Reading the interface of a minibinder, swap by swap

The starting design is a helical minibinder of 79 residues, set against a carboxymuconolactone decarboxylase family protein from Actinomycetes. All structures and binding outcomes here come from computation, and none has been measured.

Target sequence: MTDAEKAQFVLGVYFRTQAAIEKYLGADGLPAWTDRVATINSEAMLNRIEDPAGRARDLLTGLATMLDVYGSDTVRTDEPRSTSLAVRRCGIYDYRERAQAQGVELTLRRPCEYCVDLHHRTADKLGVTVAHELGERSCHWTVQVPEAGPGNDLP

Starting design: DEDIAEVVLKAVRKAKKNKDNFPEYFDEDDYEDVIDSFEEFPTISDDDIKSWSDKEAEAFANKTTQLLLALDFIAENRQ

Predicted starting complex, target first:
């Protein structure tokens, strides 16, 4: 498979899964589904990563991994008390633009709704402070990283 | 090396064996409707899977697992 075909497949599943939730459960089903995914993700991170600082950074590691496969252009910056992810070109937008040009109606009017909701819910369940900023085909994410050592008491 | 459909089916069988809320009323027609809604995509071979990076394999597994979980979630909440 080419990189474009891989991105096409995983993004197709990404959008079709949300479309199925909306088709069978209605618009109220999407927030409930997003919360279920956030619960699964947060529980997996709590089980796998003992250190609260590592969990905070891993939130953006997971996002970056997904976006890389989607064909995005991302830059991660690690600082002692924060990690940021600059998404300079988002592959989700590229997929949606191609689908709209082909006349394919996607269920989500704004491609960021699920991504933003999912990552904020996951952060909330981990006790991690996260912020985002949306651009036209880009976004920026920041997590606060708790200090290691005696004051490392993130809930 | 297994194809993605076989990995997905194994995950479904494991969930059913563990008495997770596998939906007895979510029938094969609903599953086929969801699968048929996908765009036409390439056949995934053993050679394709071997060529995948760890990130690519993780993304494929993540998205196919989420699809299975979504089908189960739909069945739980249609009642």
């Amino acid at each position: 498979m080419t990189d474009a075909e891989k991105a096409q497949f995983v993004l197709g599943v990404y959008f079709r899964t949300q479309a199925a939730i909306e088709k069978y459960l209605g618009a109220d089903g999407l927030p409930a589904w997003t919360d279920r995914v956030a619960t699964i993700n947060s529980e997996a991170m709590l089980n796998r990563i003992e250190d609260p600082a590592g969990r905070a950074r891993d939130l953006l590691t997971g996002l970056a991994t997904m976006l890389d496969v989607y064909g995005s252009d991302t830059v991660r910056t690690d600082e002692p008390r924060s990690t940021s992810l600059a998404v300079r070109r988002c592959g989700i937008y590229d997929y949606r633009e191609r689908a709209q040009a082909q006349g394919v109606e996607l269920t989500l009017r704004r491609p960021c709704e699920y991504c933003v909701d999912l990552h904020h819910r996951t952060a909330d369940k981990l006790g991690v402070t996260v912020a985002h900023e949306l651009g036209e085909r880009s976004c920026h994410w920041t997590v606060q990283v708790p200090e290691a050592g005696p004051g490392n008491d993130l809930p | 090396d297994e194809d993605i459909a076989e990995v997905v089916l194994k995950a479904v069988r494991k969930a059913k064996k563990n008495k997770d809320n596998f939906p007895e009323y979510f029938d094969e027609d609903d599953y086929e409707d969801v699968i048929d809604s996908f765009e036409e995509f390439p056949t995934i071979s053993d050679d394709d899977i071997k060529s995948w990076s760890d990130k690519e394999a993780e993304a494929f597994a993540n998205k196919t697992t989420q699809l299975l979980l979504a089908l189960d979630f739909i069945a739980e909440n249609r009642q």

The binder lies across a largely helical face of the target. Its fourth helix runs from Glu56, beside the target's Asp3 and Lys6, to Phe73 and Ile74, which sit among the target's Ile21, Leu25 and their neighbours. The second helix and following loop reach the target's Phe9, Val13 and Arg16. Each candidate makes one or more swaps in the current lead, the best binder so far.

Does Phe60Tyr make this a better or a worse binder?

Prediction: Neither; it stays comparable. Phe60, on the fourth helix, touches the target's Met1, Lys6, Phe9 and Val10. Tyrosine keeps only Phe9 and Val10, and its hydroxyl finds no hydrogen-bond partner on the target. The starting design remains the lead.

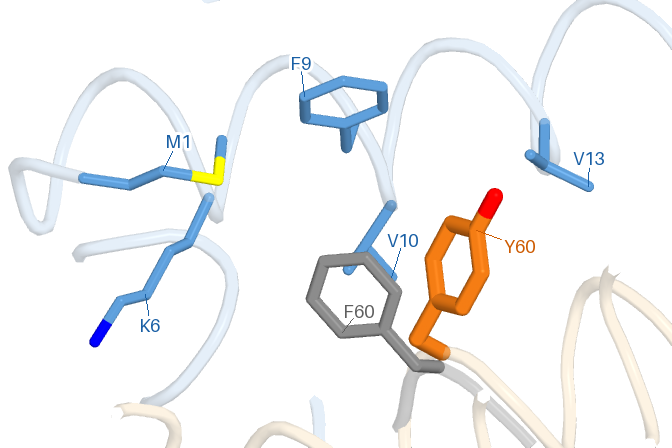
Phe60Tyr near the target's Met1, Lys6, Phe9, Val10 and Val13, with the old side chain gray, the new one orange and target residues blue. Each close-up shows one of several predicted models, with close polar atoms joined by dashes; only those that persist from model to model count as bonds in the text.

Is Phe60Leu likely to harm binding?

Prediction: No, it is likely beneficial. Leucine also trades the four contacts for just Phe9 and Val10, while the binder's Ser37 gains a hydrogen bond to the target's Arg16. Since tyrosine keeps the same neighbours without benefit, a smaller, nonaromatic side chain may simply fit this greasy spot more comfortably. Phe60Leu is carried forward in the current lead.

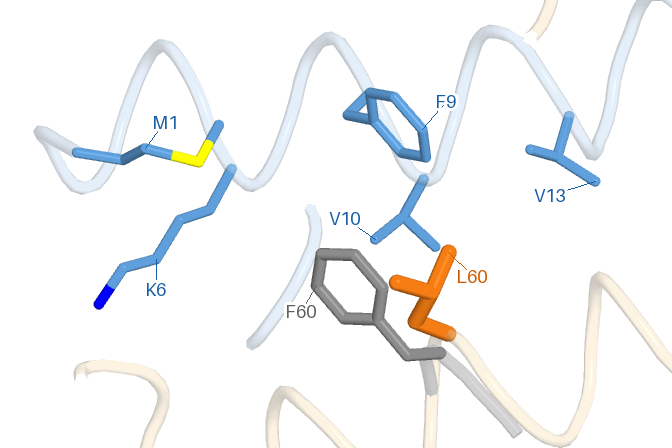
Phe60Leu beside the target's Met1, Lys6, Phe9, Val10 and Val13.

Is the Asp30Gly variant worse at binding than the current lead?

Prediction: No, it is equivalent. Asp30, on the second helix, rests against the target's Tyr24 and hydrogen-bonds to it through the backbone. Glycine loses the packing but keeps the bond, suggesting that the side chain adds little. The lead is unchanged.

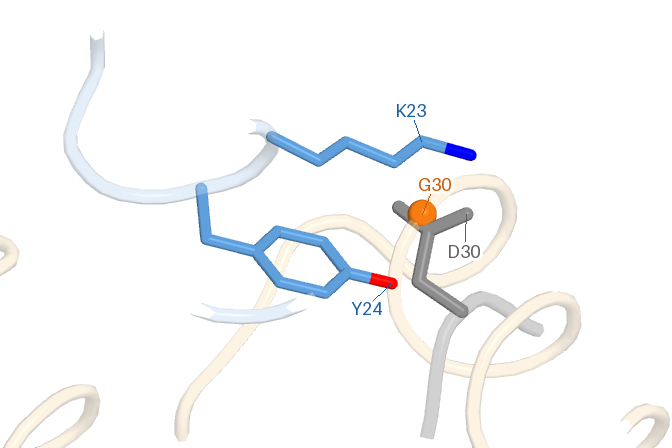
Asp30Gly beside the target's Lys23 and Tyr24.

Can I order Phe41Leu + Ile44His + Glu56Ala without worrying about losing binding?

Prediction: No, binding likely drops. In the loop, Leu41 sits more firmly on the target's Phe9 than phenylalanine does, but the more polar His44 loses isoleucine's contact with that ring, keeping only Met1. Ala56 gives up the salt bridge to the target's Lys6. Either loss could matter, and the set is left behind.

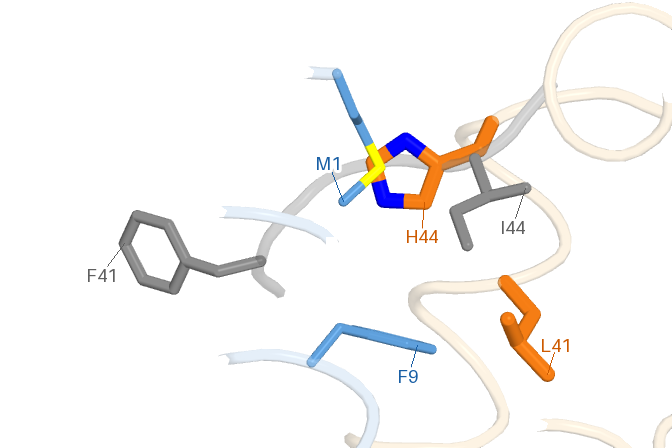
Phe41Leu and Ile44His near the target's Met1 and Phe9, with the old binder overlaid on the new pose.

Would Pro42Val leave us with a better binder or a worse one?

Prediction: Neither; the two are comparable. The loop residue Pro42 leans on the target's Phe9, whereas valine has no lasting contact with the target. That contact appears dispensable, and the lead stays as it is.

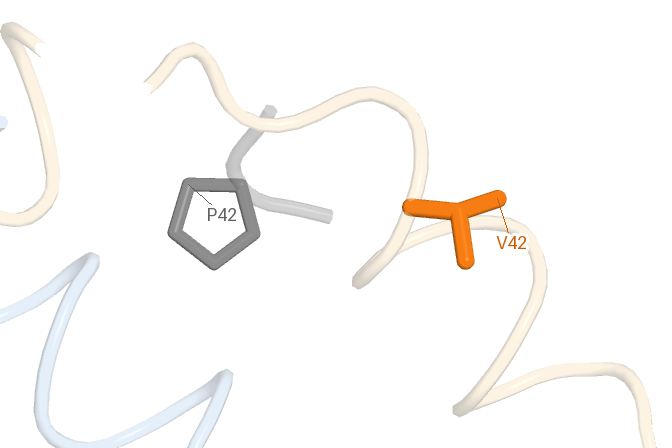
Pro42Val, with the old binder overlaid on the new pose and no target residue near enough to draw.

Is Glu56Trp likely to be harmful to binding?

Prediction: Yes, likely harmful. Glutamate pairs with the target's Lys6, though it also lies near the like-charged Asp3. Tryptophan spreads over the target's Asp3, Lys6, Ala7 and Val69 but forms no salt bridge, and the binder's Trp52 loses the target's Phe9 and Val10. The bulky ring probably suits this charged spot poorly and disturbs its neighbours. It is not kept.

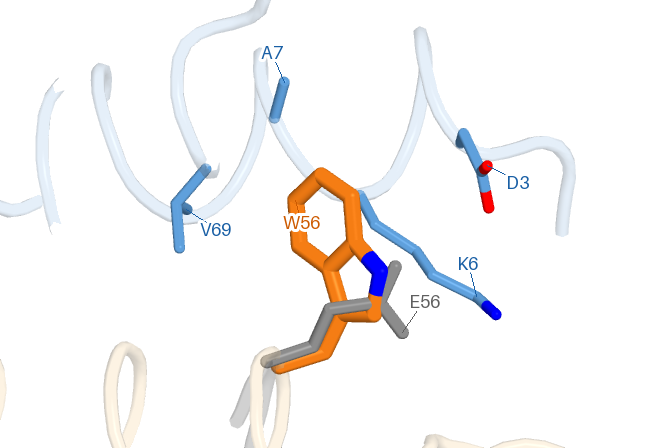
Glu56Trp among the target's Asp3, Lys6, Ala7 and Val69.

Does the Ala70Met variant bind less well than the current lead?

Prediction: Yes, it is worse. Ala70, on the fourth helix, nestles against the target's Ile21 and Trp33. Methionine also reaches Thr17 and Ala20, but the binder's Lys63 and Leu67 lose the target's Val10 and Thr17, respectively. The longer side chain may prop the helix away from the surface, so alanine stays.

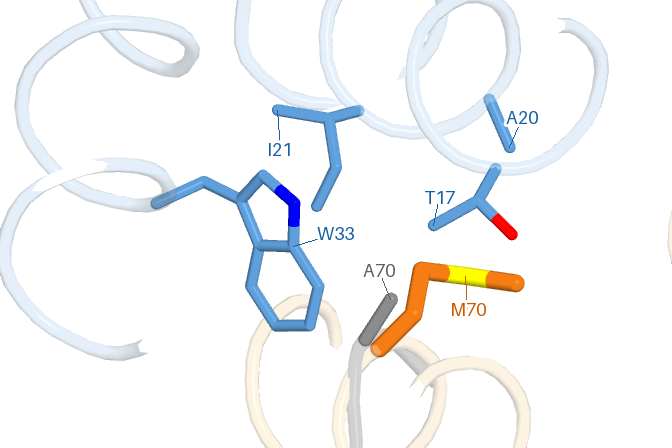
Ala70Met among the target's Thr17, Ala20, Ile21 and Trp33.

Can I order Phe26Arg and expect to keep binding?

Prediction: Yes, binding should hold steady. Phe26, in a loop, lies against the target's Tyr24, while arginine makes no stable contact. The binder's Phe22 and Tyr31 now meet Tyr24, which may compensate. The lead does not change.

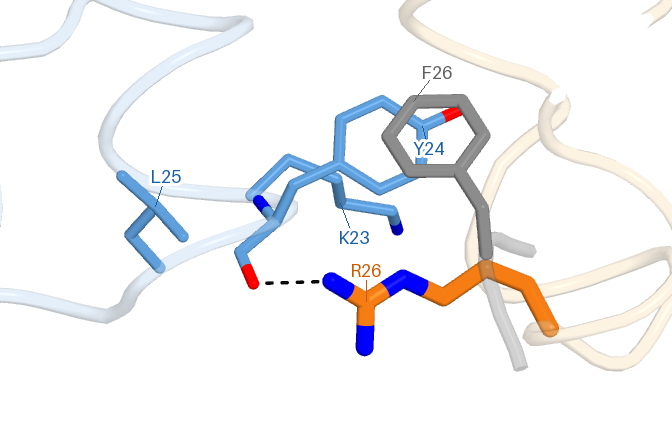
Phe26Arg near the target's Lys23, Tyr24 and Leu25, with the old binder overlaid on the new pose.

Does Glu76Tyr turn this into a better or a worse binder?

Prediction: A far worse binder. Glu76, near the end of the fourth helix, forms a salt bridge with the target's Arg36. Tyrosine replaces that charge with a large ring, and the variant cannot be placed reliably on the target, leaving no contacts to explain the drop. The swap is set aside.

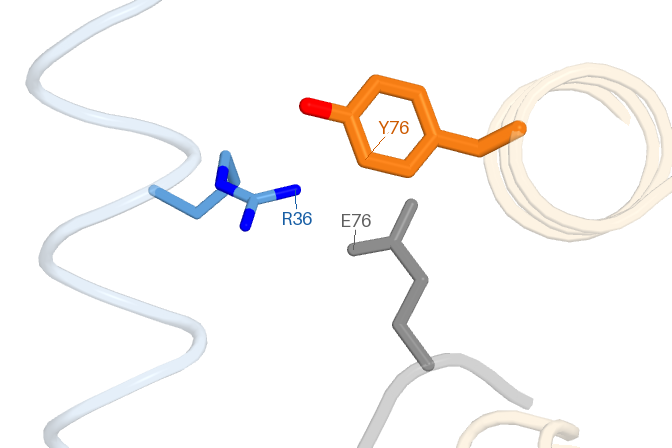
Glu76Tyr beside the target's Arg36, with the variant overlaid on the earlier design's pose.

Is Ile44Leu + Ala70Ser + Asn77Asp likely to hurt binding?

Prediction: Yes, likely very harmful. In the lead, Ile44 touches the target's Met1 and Phe9, Ala70 its Ile21 and Trp33, and Asn77 its Leu25. No trustworthy arrangement emerges for the variant. A hydroxyl and a charge beside greasy residues could be costly, but no single swap can be blamed, and none is kept.

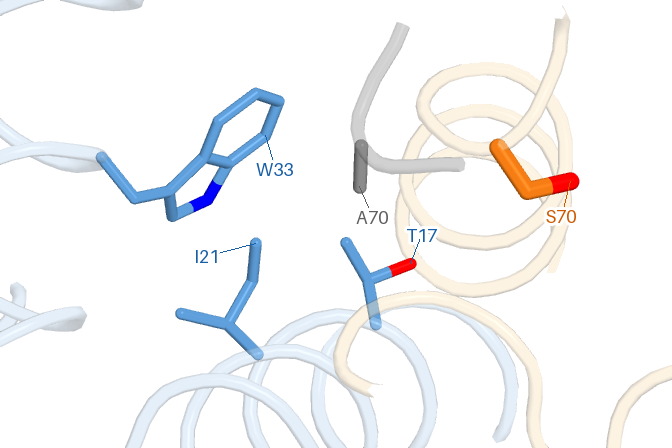
Ala70Ser near the target's Thr17, Ile21 and Trp33, with the variant overlaid on the earlier design's pose.

Is Asp33Asn + Lys63Arg + Leu67Phe worse at binding than the current lead?

Prediction: No, it is equivalent. Asn33, on the second helix, gives up a salt bridge to the target's Lys23. On the fourth, Arg63 keeps lysine's contacts with the target's Val10, Val13, Tyr14 and Met66, plausibly because both have long hydrocarbon stems. Phe67 retains the target's Thr17 but loses Val13. The lead stands.

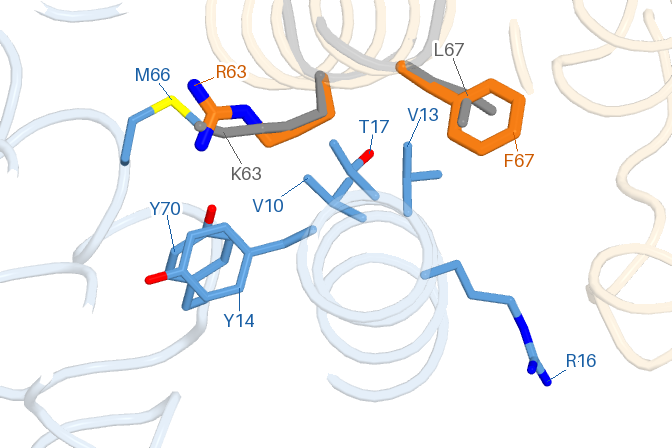
Lys63Arg and Leu67Phe with the target's Val10, Val13, Tyr14, Arg16, Thr17, Met66 and Tyr70.

Can I order Phe41Tyr + Glu56Ala + Lys63Pro without risking binding?

Prediction: No, binding likely drops sharply. The swaps alter a ring that grazes the target's Phe9, remove the charge paired with its Lys6, and replace the well-packed Lys63. The variant's position on the target is too uncertain to read. Proline tends to break helices, making it a natural but unproven suspect. The set is discarded.

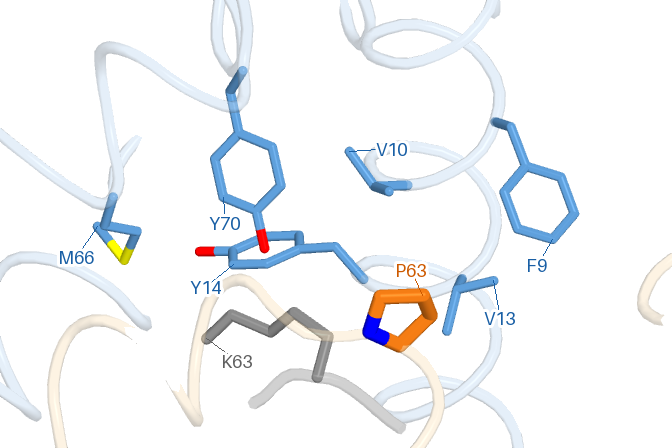
Lys63Pro with the target's Phe9, Val10, Val13, Tyr14, Met66 and Tyr70.

Is the binder better or worse with Glu40Asp + Ser51Gln + Leu67Ile?

Prediction: Worse. In the loop, the shorter Asp40 loses glutamate's salt bridge to the target's Arg16. Gln51, on the third helix, only brushes the target's Met1 and Lys6, as serine does. Ile67 keeps the target's Val13 but loses Thr17, and the binder's Lys63 slips off the target's Val10 and Tyr14. Branching close to the backbone may make isoleucine awkward here, though it is not tested alone. The lead is retained.

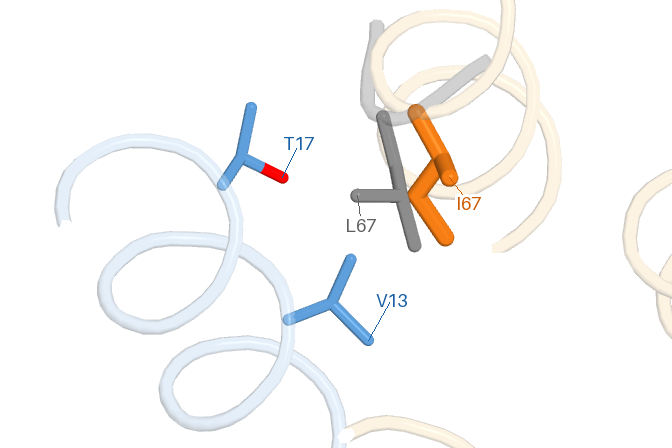
Leu67Ile beside the target's Val13 and Thr17.

Is Ile44Met + Ala59Leu + Phe73Leu likely to damage binding?

Prediction: Yes, likely very damaging. Met44 keeps the target's Met1 but loses Phe9. On the fourth helix, Leu59 adds the target's Val10 and Tyr70 to alanine's Met66 and Val69, possibly crowding the site. Leu73 holds the target's Leu25, Ala32 and Trp33 but misses Ile21 and Arg36, so it may underfill the ring's pocket. These effects cannot be separated, and the set is dropped.

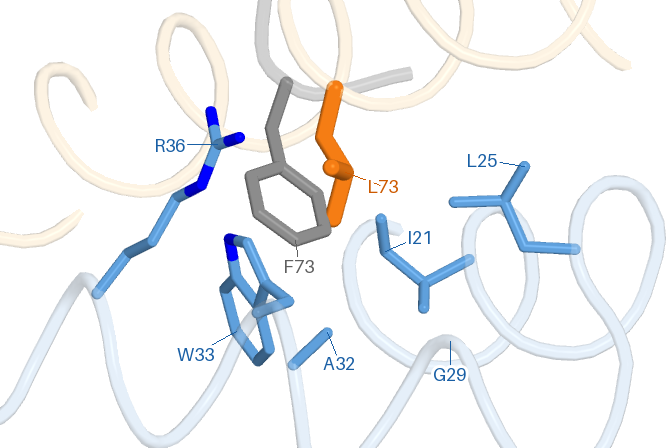
Phe73Leu among the target's Ile21, Leu25, Gly29, Ala32, Trp33 and Arg36.

Is the Glu76Gln variant a weaker binder than the current lead?

Prediction: No, it is equivalent. Glutamine loses the salt bridge to the target's Arg36 and finds no consistent replacement. The charge thus seems optional, and tyrosine's earlier penalty more likely reflects its bulk or shape. The lead keeps Glu76.

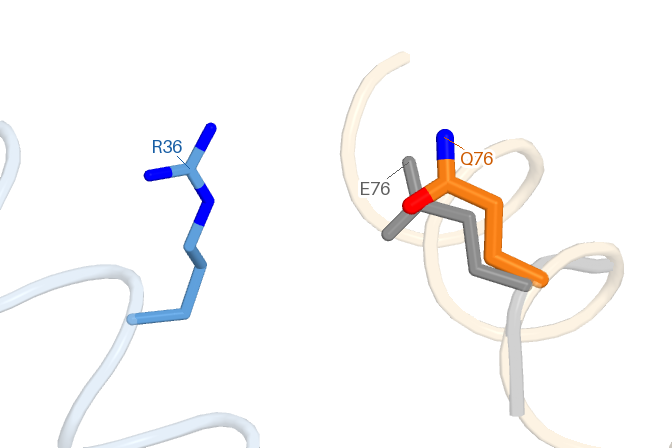
Glu76Gln beside the target's Arg36.

Can I order Glu40Asp + Glu56Gln + Leu67Tyr without fear of losing binding?

Prediction: Yes, binding should improve greatly. This time Asp40 keeps the salt bridge to the target's Arg16. Gln56 hydrogen-bonds to both Asp3 and Lys6 of the target, plausibly relieving repulsion while preserving a polar link. Tyr67 trades the target's Val13 for Arg16 and keeps Thr17. Glu40Asp also appears in a weaker candidate, so its effect may depend on its partners. The gain belongs to the set, which becomes the lead.

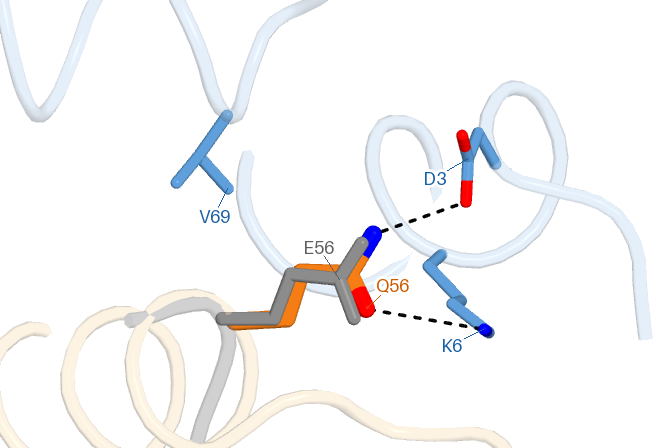
Glu56Gln with the target's Asp3, Lys6 and Val69.

The best design overall carries Glu40Asp + Glu56Gln + Phe60Leu + Leu67Tyr. Its interface is modelled with confidence, and it is predicted to bind far better than the starting design.

Final design: DEDIAEVVLKAVRKAKKNKDNFPEYFDEDDYEDVIDSFEDFPTISDDDIKSWSDKQAEALANKTTQYLLALDFIAENRQ

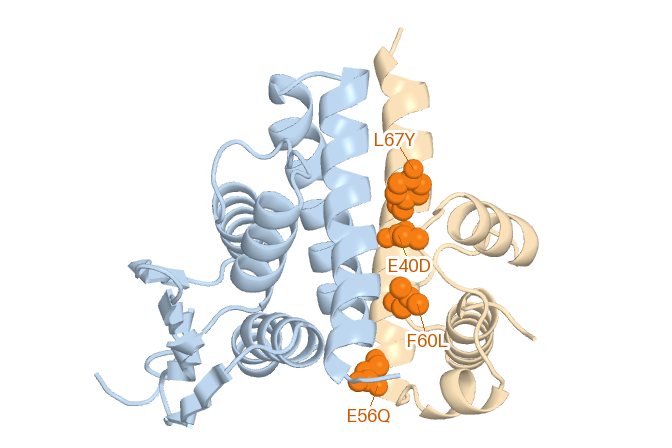
The final complex, with the target pale blue, the binder pale orange and side chains that differ from the start as orange spheres.

The predictions favor a closely fitted fourth helix over the target's hydrophobic patches. At binder position 60, leucine does better than either ring tried against the target's Val10. At 70, small alanine suits the target's Ile21 and Trp33. Evidence from combined swaps supports keeping Phe73 in the neighbouring pocket, small Ala59, and a long lysine or arginine at 63. The binder's Trp52 and Ile74 also pack broadly, though neither is varied.

Around this core, the favored combination is a neutral amide at 56 between the target's Asp3 and Lys6, with an acid at 40 and tyrosine at 67 beside its Arg16. Binder positions 26, 30 and 42 tolerate the swaps tried, and 76 can lose its charge. The predictions argue against bulky replacements at 56, 70 and 76 and, less certainly, against replacing Ile44, putting proline within the fourth helix, or adding polarity beside the greasy patches. Touching more target residues is not in itself a sign of better predicted binding.